# Mutating an antibody Fv against endoribonuclease YoeB

Target, bacterial endoribonuclease YoeB: MSVKFLDEAWEEYVAWQDEDHKTLKRINQLIKSIQRDGLESGLGKPERLKYQAGWSRRINQQDQLVYTVKAGQLVIVACKNHY

Starting Fv, with heavy (HC) and light (LC) chains each numbered sequentially: VH: QITLKESGPTLVKPTQTLTLTCTFSGFPFSDYRIFISWIRQPPGKALEWLASITSWDDAYNNPSLKSRLTVTKDTSKNQVVLTMTNMDPVDTATYYCARATEGEDRGMDFQIWGQGTLVTVSS VL: DIQMTQSPSSLSTSVGDRVTITCRASQDIKNDLAWYQQKPGKAPKLLIYAADRLESGVASRFSGSGSGTDFTFTISSLQPEDVATYFCQQDERYPFTFGQGTKLEIK

Co-folded model of the target and the binder:
Amino acid sequence: MSVKFLDEAWEEYVAWQDEDHKTLKRINQLIKSIQRDGLESGLGKPERLKYQAGWSRRINQQDQLVYTVKAGQLVIVACKNHY
Amino acid sequence: QITLKESGPTLVKPTQTLTLTCTFSGFPFSDYRIFISWIRQPPGKALEWLASITSWDDAYNNPSLKSRLTVTKDTSKNQVVLTMTNMDPVDTATYYCARATEGEDRGMDFQIWGQGTLVTVSS
Amino acid sequence: DIQMTQSPSSLSTSVGDRVTITCRASQDIKNDLAWYQQKPGKAPKLLIYAADRLESGVASRFSGSGSGTDFTFTISSLQPEDVATYFCQQDERYPFTFGQGTKLEIK
């Protein structure tokens, strides 16, 4: 399953390279877990979103990886919690 | 300051298609927890939720109206657009756009509303 | 769909009185309930979310309680500016549904 980042998620992902390498590595581990273990199993306590199609996994206490599937692609919606 | 404003025709004829635009300001529509919704209120009656749209174009429509509703966004213009086909006099209502932001202990509670626009469907 | 039933449909009382309005959901909605105030010709105003949480900037005389299917909205001491229609809304699941409202008047 190929991976697509939405523009905003990509900017967050790139920013982690300069802000916190451990967080970037954690995000990479979560994406690998999605690809290996499926949408609802594996690392980061996968949960379905309540009001929209998609899932979240915990990156750290403040941040979540939000993802969905469209047209057979894994779509990364967010990888930093802004609130 | 966050604002929303509805615009579009105030009078349509039966069977016509209604197009309403919600123009917002004061926030980027990029946060995955923000929902822009359309809600209507017939005169003297309860509010009815019509549709919601997220920052990545996922749209959620009221099942009772699903085949008649399309909601889209234009992020470059800070707009969300409702299209509703085959209008009927029973669709006469004030149409609102509203914003909700999902959080730890809140969900689709609508914190910010536009002023509303009355749409009359009449011959 | 989850039906929201309010009681009473209208209420007339005096300034300073305690006002109580109830809302019943046809299914368990946990604490996913909001209360709104609406004055004629105006958009609704959110007062209470998550059944008992006061929205920022809302007067402390307004409160909510309940969970599951039975919910209560209270104004501890009615003020003249509180003349409005009040209604509940569930946000547990699509489609989000609203009560028919309670019209509050002052004697």

All structures and binding outcomes here were computed, and none was measured in an experiment.

## Step 1: HC F35D, HC T54S and LC Y94F

HC Phe35 lay against target Tyr51 and Gln52, and HC Thr54 grazed Gln52. LC Tyr94 touched target Tyr51 and hydrogen-bonded to its backbone. After F35D, T54S and Y94F, the Fv was predicted to bind far more loosely.

No reliable pose emerged. Aspartate may have been too short to replace the ring's packing, though any of the mutations could have been responsible. The starting Fv remained the template, meaning the best design so far.

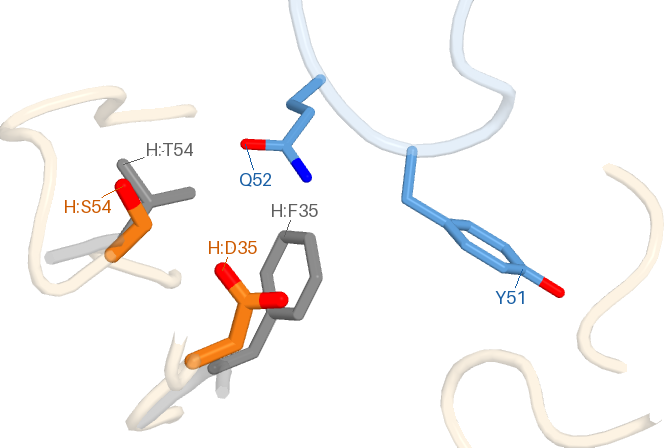
HC F35D and T54S overlaid on the template's pose by target Tyr51 and Gln52, with old side chains gray, new ones orange and target residues blue. The close-ups each come from a single predicted structure, whose polar contacts are dashed; the text goes by what most predictions agree on, which may be fewer bonds.

## Step 2: HC D58T

HC Asp58 only brushed target Ala53. The modeled complex suggested that D58T left binding about the same.

Threonine made no lasting contact, so there was probably little to lose. The template was kept.

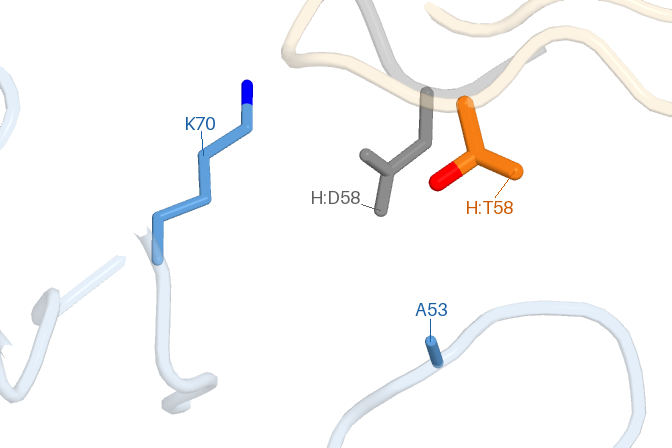
HC D58T near target Ala53 and Lys70.

## Step 3: HC G107T

HC Gly107, in CDR-H3, sat just within reach of target Tyr51. G107T severely impaired predicted binding.

The variant could not be placed with confidence and was dropped. The loop may need glycine's flexibility, or lack room for a side chain.

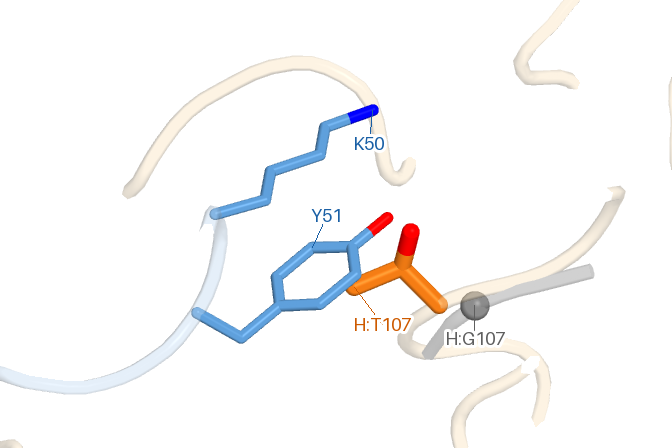
HC G107T overlaid on the template's pose by target Lys50 and Tyr51.

## Step 4: HC R33L and E102R

HC Arg33 rested on target Tyr83, and HC Glu102 on target Tyr51. With R33L and E102R, predicted binding went sharply downward.

There was no trustworthy pose to inspect. Losing arginine's polar tip could have hurt, as could reversing a charge near target Lys50. Neither mutation was kept.

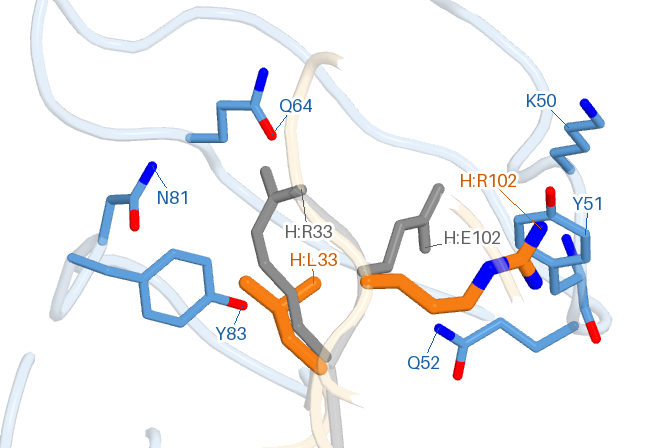
HC R33L and E102R overlaid on the template's pose by target Lys50, Tyr51 and Tyr83.

## Step 5: LC D32Y

LC Asp32, in CDR-L1, formed a salt bridge with target Lys50. After D32Y, the Fv was expected to bind tighter, and it became the template.

Tyrosine packed against that lysine instead. A ring can cover lysine's long hydrocarbon stem, which may have been worth more than a charge pair competing with water.

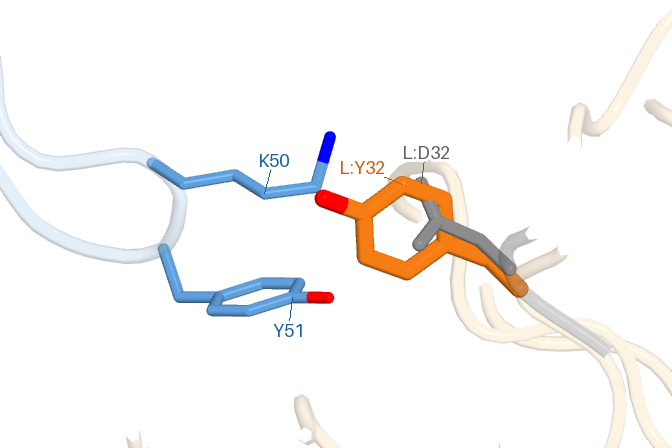
LC D32Y beside target Lys50 and Tyr51.

## Step 6: HC Y32W, W56Y and T101Q

HC Tyr32 covered target Val66, Val77 and Ala78, and hydrogen-bonded to Gln64 and, through its own backbone, Gln52. HC Trp56 touched target Leu6, Gln52 and Val77, while HC Thr101 had no stable partner. Modeling suggested that Y32W, W56Y and T101Q tightened binding, and all joined the template.

HC Trp32 gave up the bond to target Gln64 but added packing on Leu49 and Gln52. HC Tyr56 still touched target Leu6 and Val77, and its backbone bonded to Lys70. HC Gln101 made no consistent contact. The larger ring at HC 32 plausibly filled the hydrophobic patch better, but its share was not isolated.

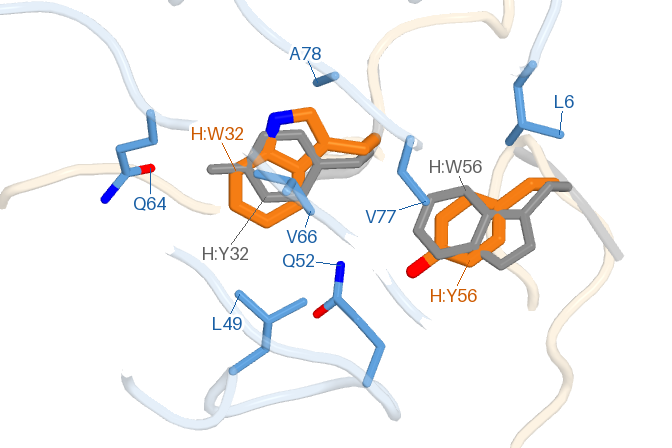
HC Y32W and W56Y among target Leu6, Leu49, Val66, Val77 and Ala78.

## Step 7: HC S30N and D31N

In CDR-H1, Ser30 leaned on target Glu8, and Asp31 skimmed target His82. S30N and D31N improved predicted binding and were carried forward.

HC Asn30 added a hydrogen bond to target Glu8, while HC Asn31 packed on target His82 and bonded to its backbone. HC Gln101 now bonded to that backbone too, and HC Thr54 settled against target Gln52. This wider polar network probably helped, though neither mutation was tried alone.

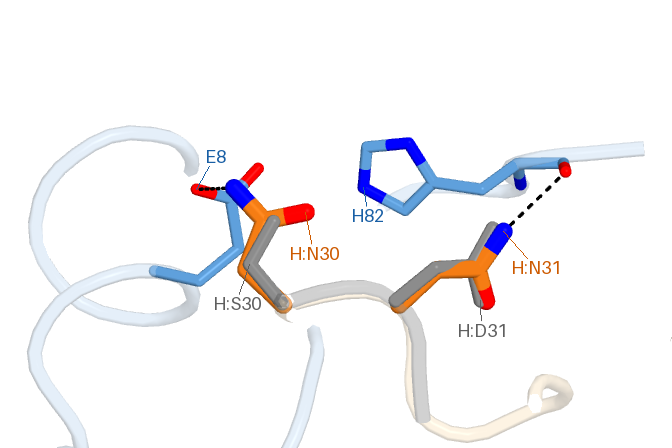
HC S30N and D31N beside target Glu8 and His82.

## Step 8: HC R33N, LC Y32K and LC D91S

HC Arg33 hydrogen-bonded to target Gln64 and Tyr83, LC Tyr32 covered target Lys50, and the backbone of LC Asp91 bonded to target Tyr51. R33N, Y32K and D91S sent predicted binding steeply downward, so the template stood.

No dependable pose resulted. Asparagine may have lacked arginine's reach, and the new lysine may have repelled target Lys50, but this step could not separate the effects.

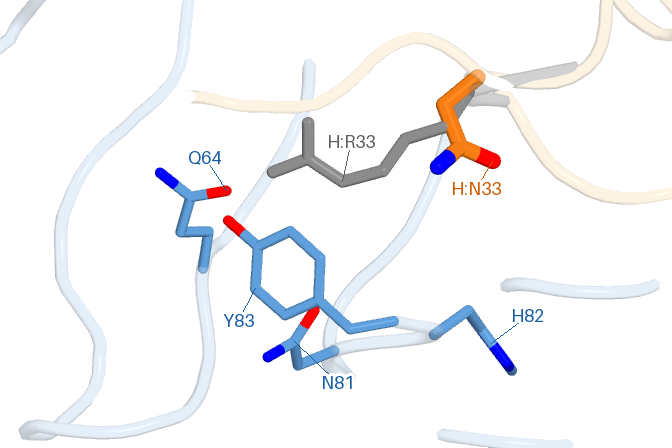
HC R33N overlaid on the template's pose by target Gln64 and Tyr83.

## Step 9: HC N31K

HC Asn31 touched target His82 and bonded to its backbone. After N31K, the Fv was predicted to bind about as before.

Lysine formed a salt bridge with target Glu12 and a hydrogen bond to His82, but HC Gln101 lost its bond to that histidine's backbone. Gains and losses seemingly canceled, and the template kept asparagine.

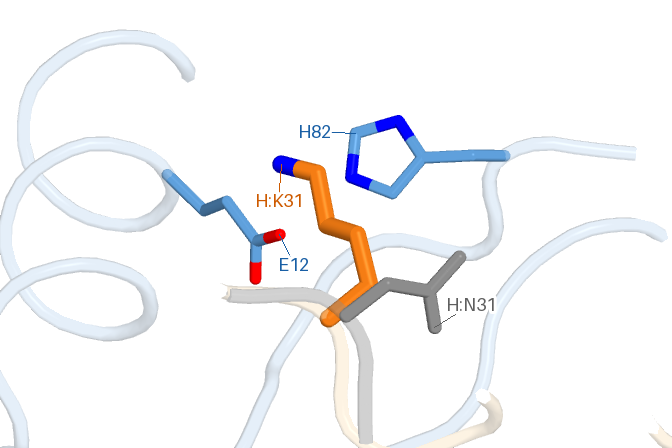
HC N31K with target Glu12 and His82.

## Step 10: HC G107M

HC Gly107 still made only glancing contact with target Tyr51. The model suggested that G107M greatly loosened binding, and glycine stayed.

No convincing pose was found. Flexible methionine fared like branched threonine, hinting that the trouble lay in having a sizable side chain at all.

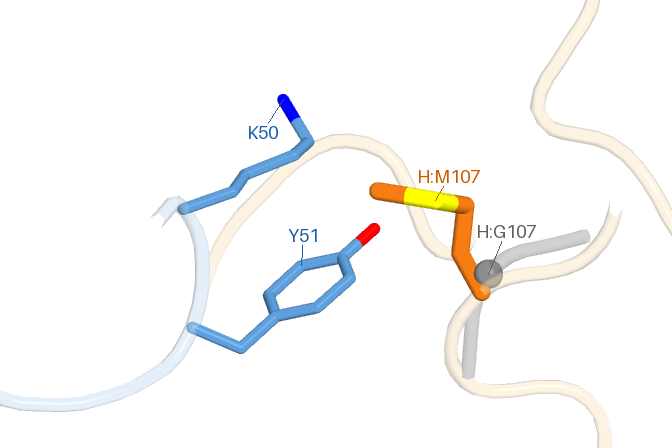
HC G107M near target Lys50 and Tyr51.

## Step 11: HC R33T and T54H

HC Arg33 bonded to target Gln64 and Tyr83, and HC Thr54 lay against target Gln52. R33T and T54H badly impaired computed binding and were discarded.

Histidine still touched target Gln52, but threonine held no steady contact and the pose moved. HC Asn31 lost its bond to target His82, and HC Trp32 stopped packing on target Gln52 and Val77. A missing anchor or the bulkier histidine could have caused the shift.

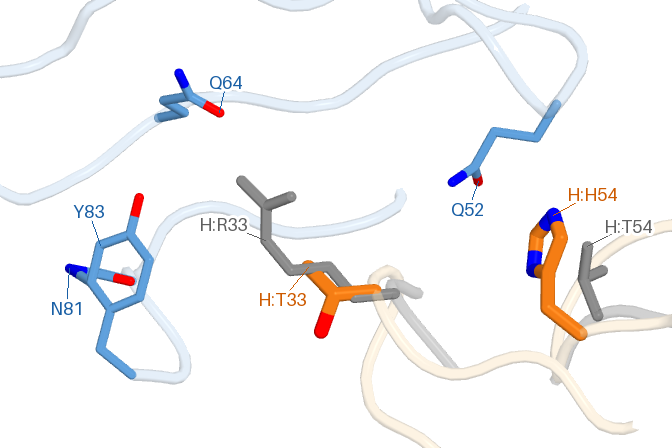
HC R33T and T54H with target Gln52, Gln64 and Tyr83.

## Step 12: HC W32V and Y60L

HC Trp32 spanned target Leu49, Gln52, Val66, Val77 and Ala78. HC Tyr60 touched target Gln52 and bonded to the Ala53 backbone. For W32V with Y60L, the predicted direction was strongly downward, and neither was kept.

Valine packed only on target Val66, with its backbone now bonded to Asn81, and leucine merely grazed target Tyr51. HC Asn30 also let go of target Glu8. Hydrophobicity alone apparently could not replace these rings.

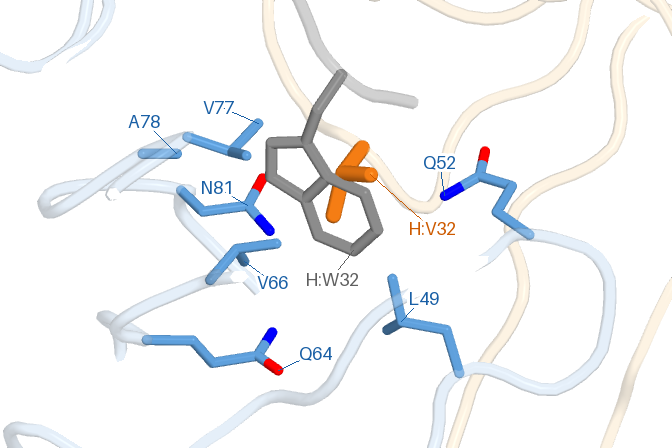
HC W32V among target Leu49, Val66, Val77 and Asn81.

## Step 13: HC R33Q

HC Arg33 linked target Gln64 and Tyr83 through hydrogen bonds. After R33Q alone, the Fv was expected to bind much more weakly, so arginine stayed.

Glutamine scarcely reached target Tyr83, and HC Asn30, Asn31 and Trp32 all lost contacts. Arginine's length and hydrogen-bond donors probably held CDR-H1 in place.

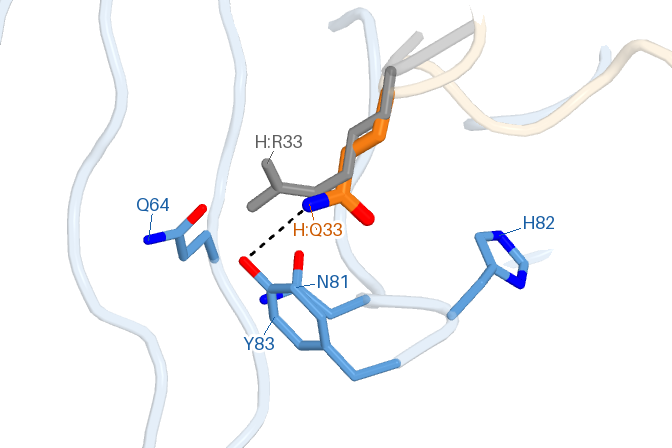
HC R33Q near target Gln64, His82 and Tyr83.

## Step 14: HC F35K, HC M108V and LC Y32W

HC Phe35 touched target Tyr51 and Gln52, HC Met108 packed on and bonded to that tyrosine, and LC Tyr32 covered target Lys50. The modeled complex suggested that F35K, M108V and Y32W made little difference to binding, and the template was unchanged.

Each replacement kept its predecessor's packing partners. Lysine added a hydrogen bond to target Gln52, valine lost the backbone bond to target Tyr51, and other contacts came and went. Lysine's long stem may have stood in for the ring in a way aspartate could not.

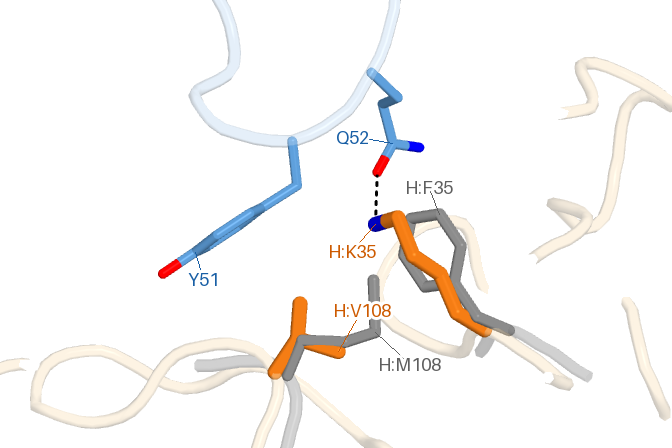
HC F35K and M108V beside target Tyr51 and Gln52.

## Step 15: HC Q101I

HC Gln101 hydrogen-bonded to the backbone of target His82. Q101I weakened predicted binding and was set aside.

Isoleucine found no stable partner, and HC Arg33 and Glu104 each lost an interaction with target Tyr83. Glutamine's amide likely helped organize this edge of the interface.

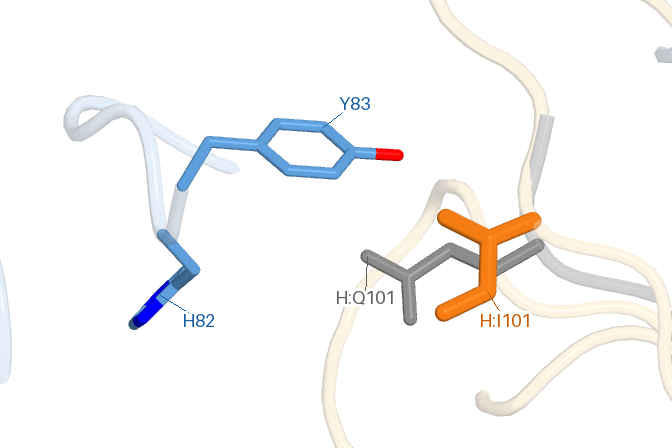
HC Q101I near target His82 and Tyr83.

## Step 16: LC D91S

LC Asp91, in CDR-L3, bonded through its backbone to target Tyr51. With D91S, predicted binding moved upward, and the variant became the template.

Serine kept that bond and added one from its side chain, although HC contacts with target His82 and Tyr83 thinned. A small neutral hydroxyl may be cheaper to bury than a carboxylate. This also pointed to the other mutations as the likely problem in step 8.

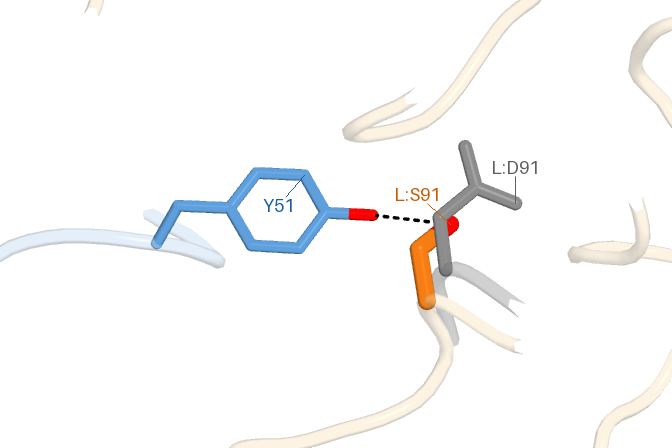
LC D91S beside target Tyr51.

## Step 17: HC W32Q and Q101N

HC Trp32 covered the hydrophobic patch around target Val66, while HC Gln101 now only brushed target His82. After W32Q and Q101N, the Fv was predicted to bind far less tightly, and the template stood.

HC Gln32 kept the backbone bond to target Gln52 but packed only on Val66, and HC Asn101 hardly reached target Tyr83. Lost aromatic coverage seemed the likelier cause, though it was not tested separately.

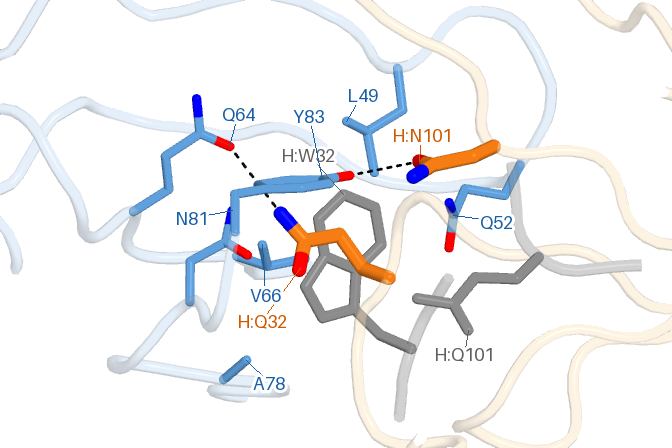
HC W32Q and Q101N with target Leu49, Gln52, Val66 and Tyr83.

## The resulting Fv and what YoeB wants

The best design came from step 16 and was predicted to bind far better than the start. It carried HC S30N, D31N, Y32W, W56Y and T101Q, plus LC D32Y and D91S.

Its sequence: VH: QITLKESGPTLVKPTQTLTLTCTFSGFPFNNWRIFISWIRQPPGKALEWLASITSYDDAYNNPSLKSRLTVTKDTSKNQVVLTMTNMDPVDTATYYCARAQEGEDRGMDFQIWGQGTLVTVSS VL: DIQMTQSPSSLSTSVGDRVTITCRASQDIKNYLAWYQQKPGKAPKLLIYAADRLESGVASRFSGSGSGTDFTFTISSLQPEDVATYFCQQSERYPFTFGQGTKLEIK

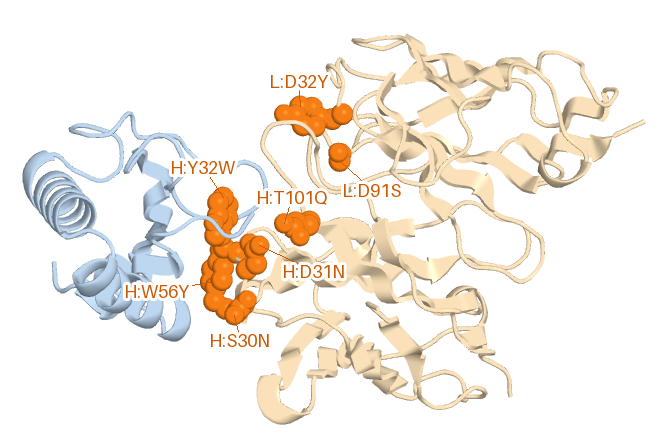
The whole final complex, with YoeB pale blue, the Fv pale orange and side chains that differ from the start as orange spheres.

The predictions favored a large aromatic at HC 32 over target Leu49, Val66, Val77 and Ala78, accompanied by HC Tyr56 and Tyr60, and arginine at HC 33 reaching target Gln64. Target Tyr51 was enclosed by HC Phe35, Glu102 and Met108 and LC Tyr94 and Phe96, with serine preferred to aspartate at LC 91. Target Lys50 suited an aromatic at LC 32, while LC Glu92 supplied the salt bridge. At the polar edge by target Glu8 and His82, the favored designs had amides at HC 30, 31 and 101, though lysine was tolerated at HC 31.

The predictions argued most clearly against replacing HC Gly107 or Arg33, and less strongly against isoleucine at HC 101. Shrinking HC Trp32 also looked costly, but was only tried alongside other mutations.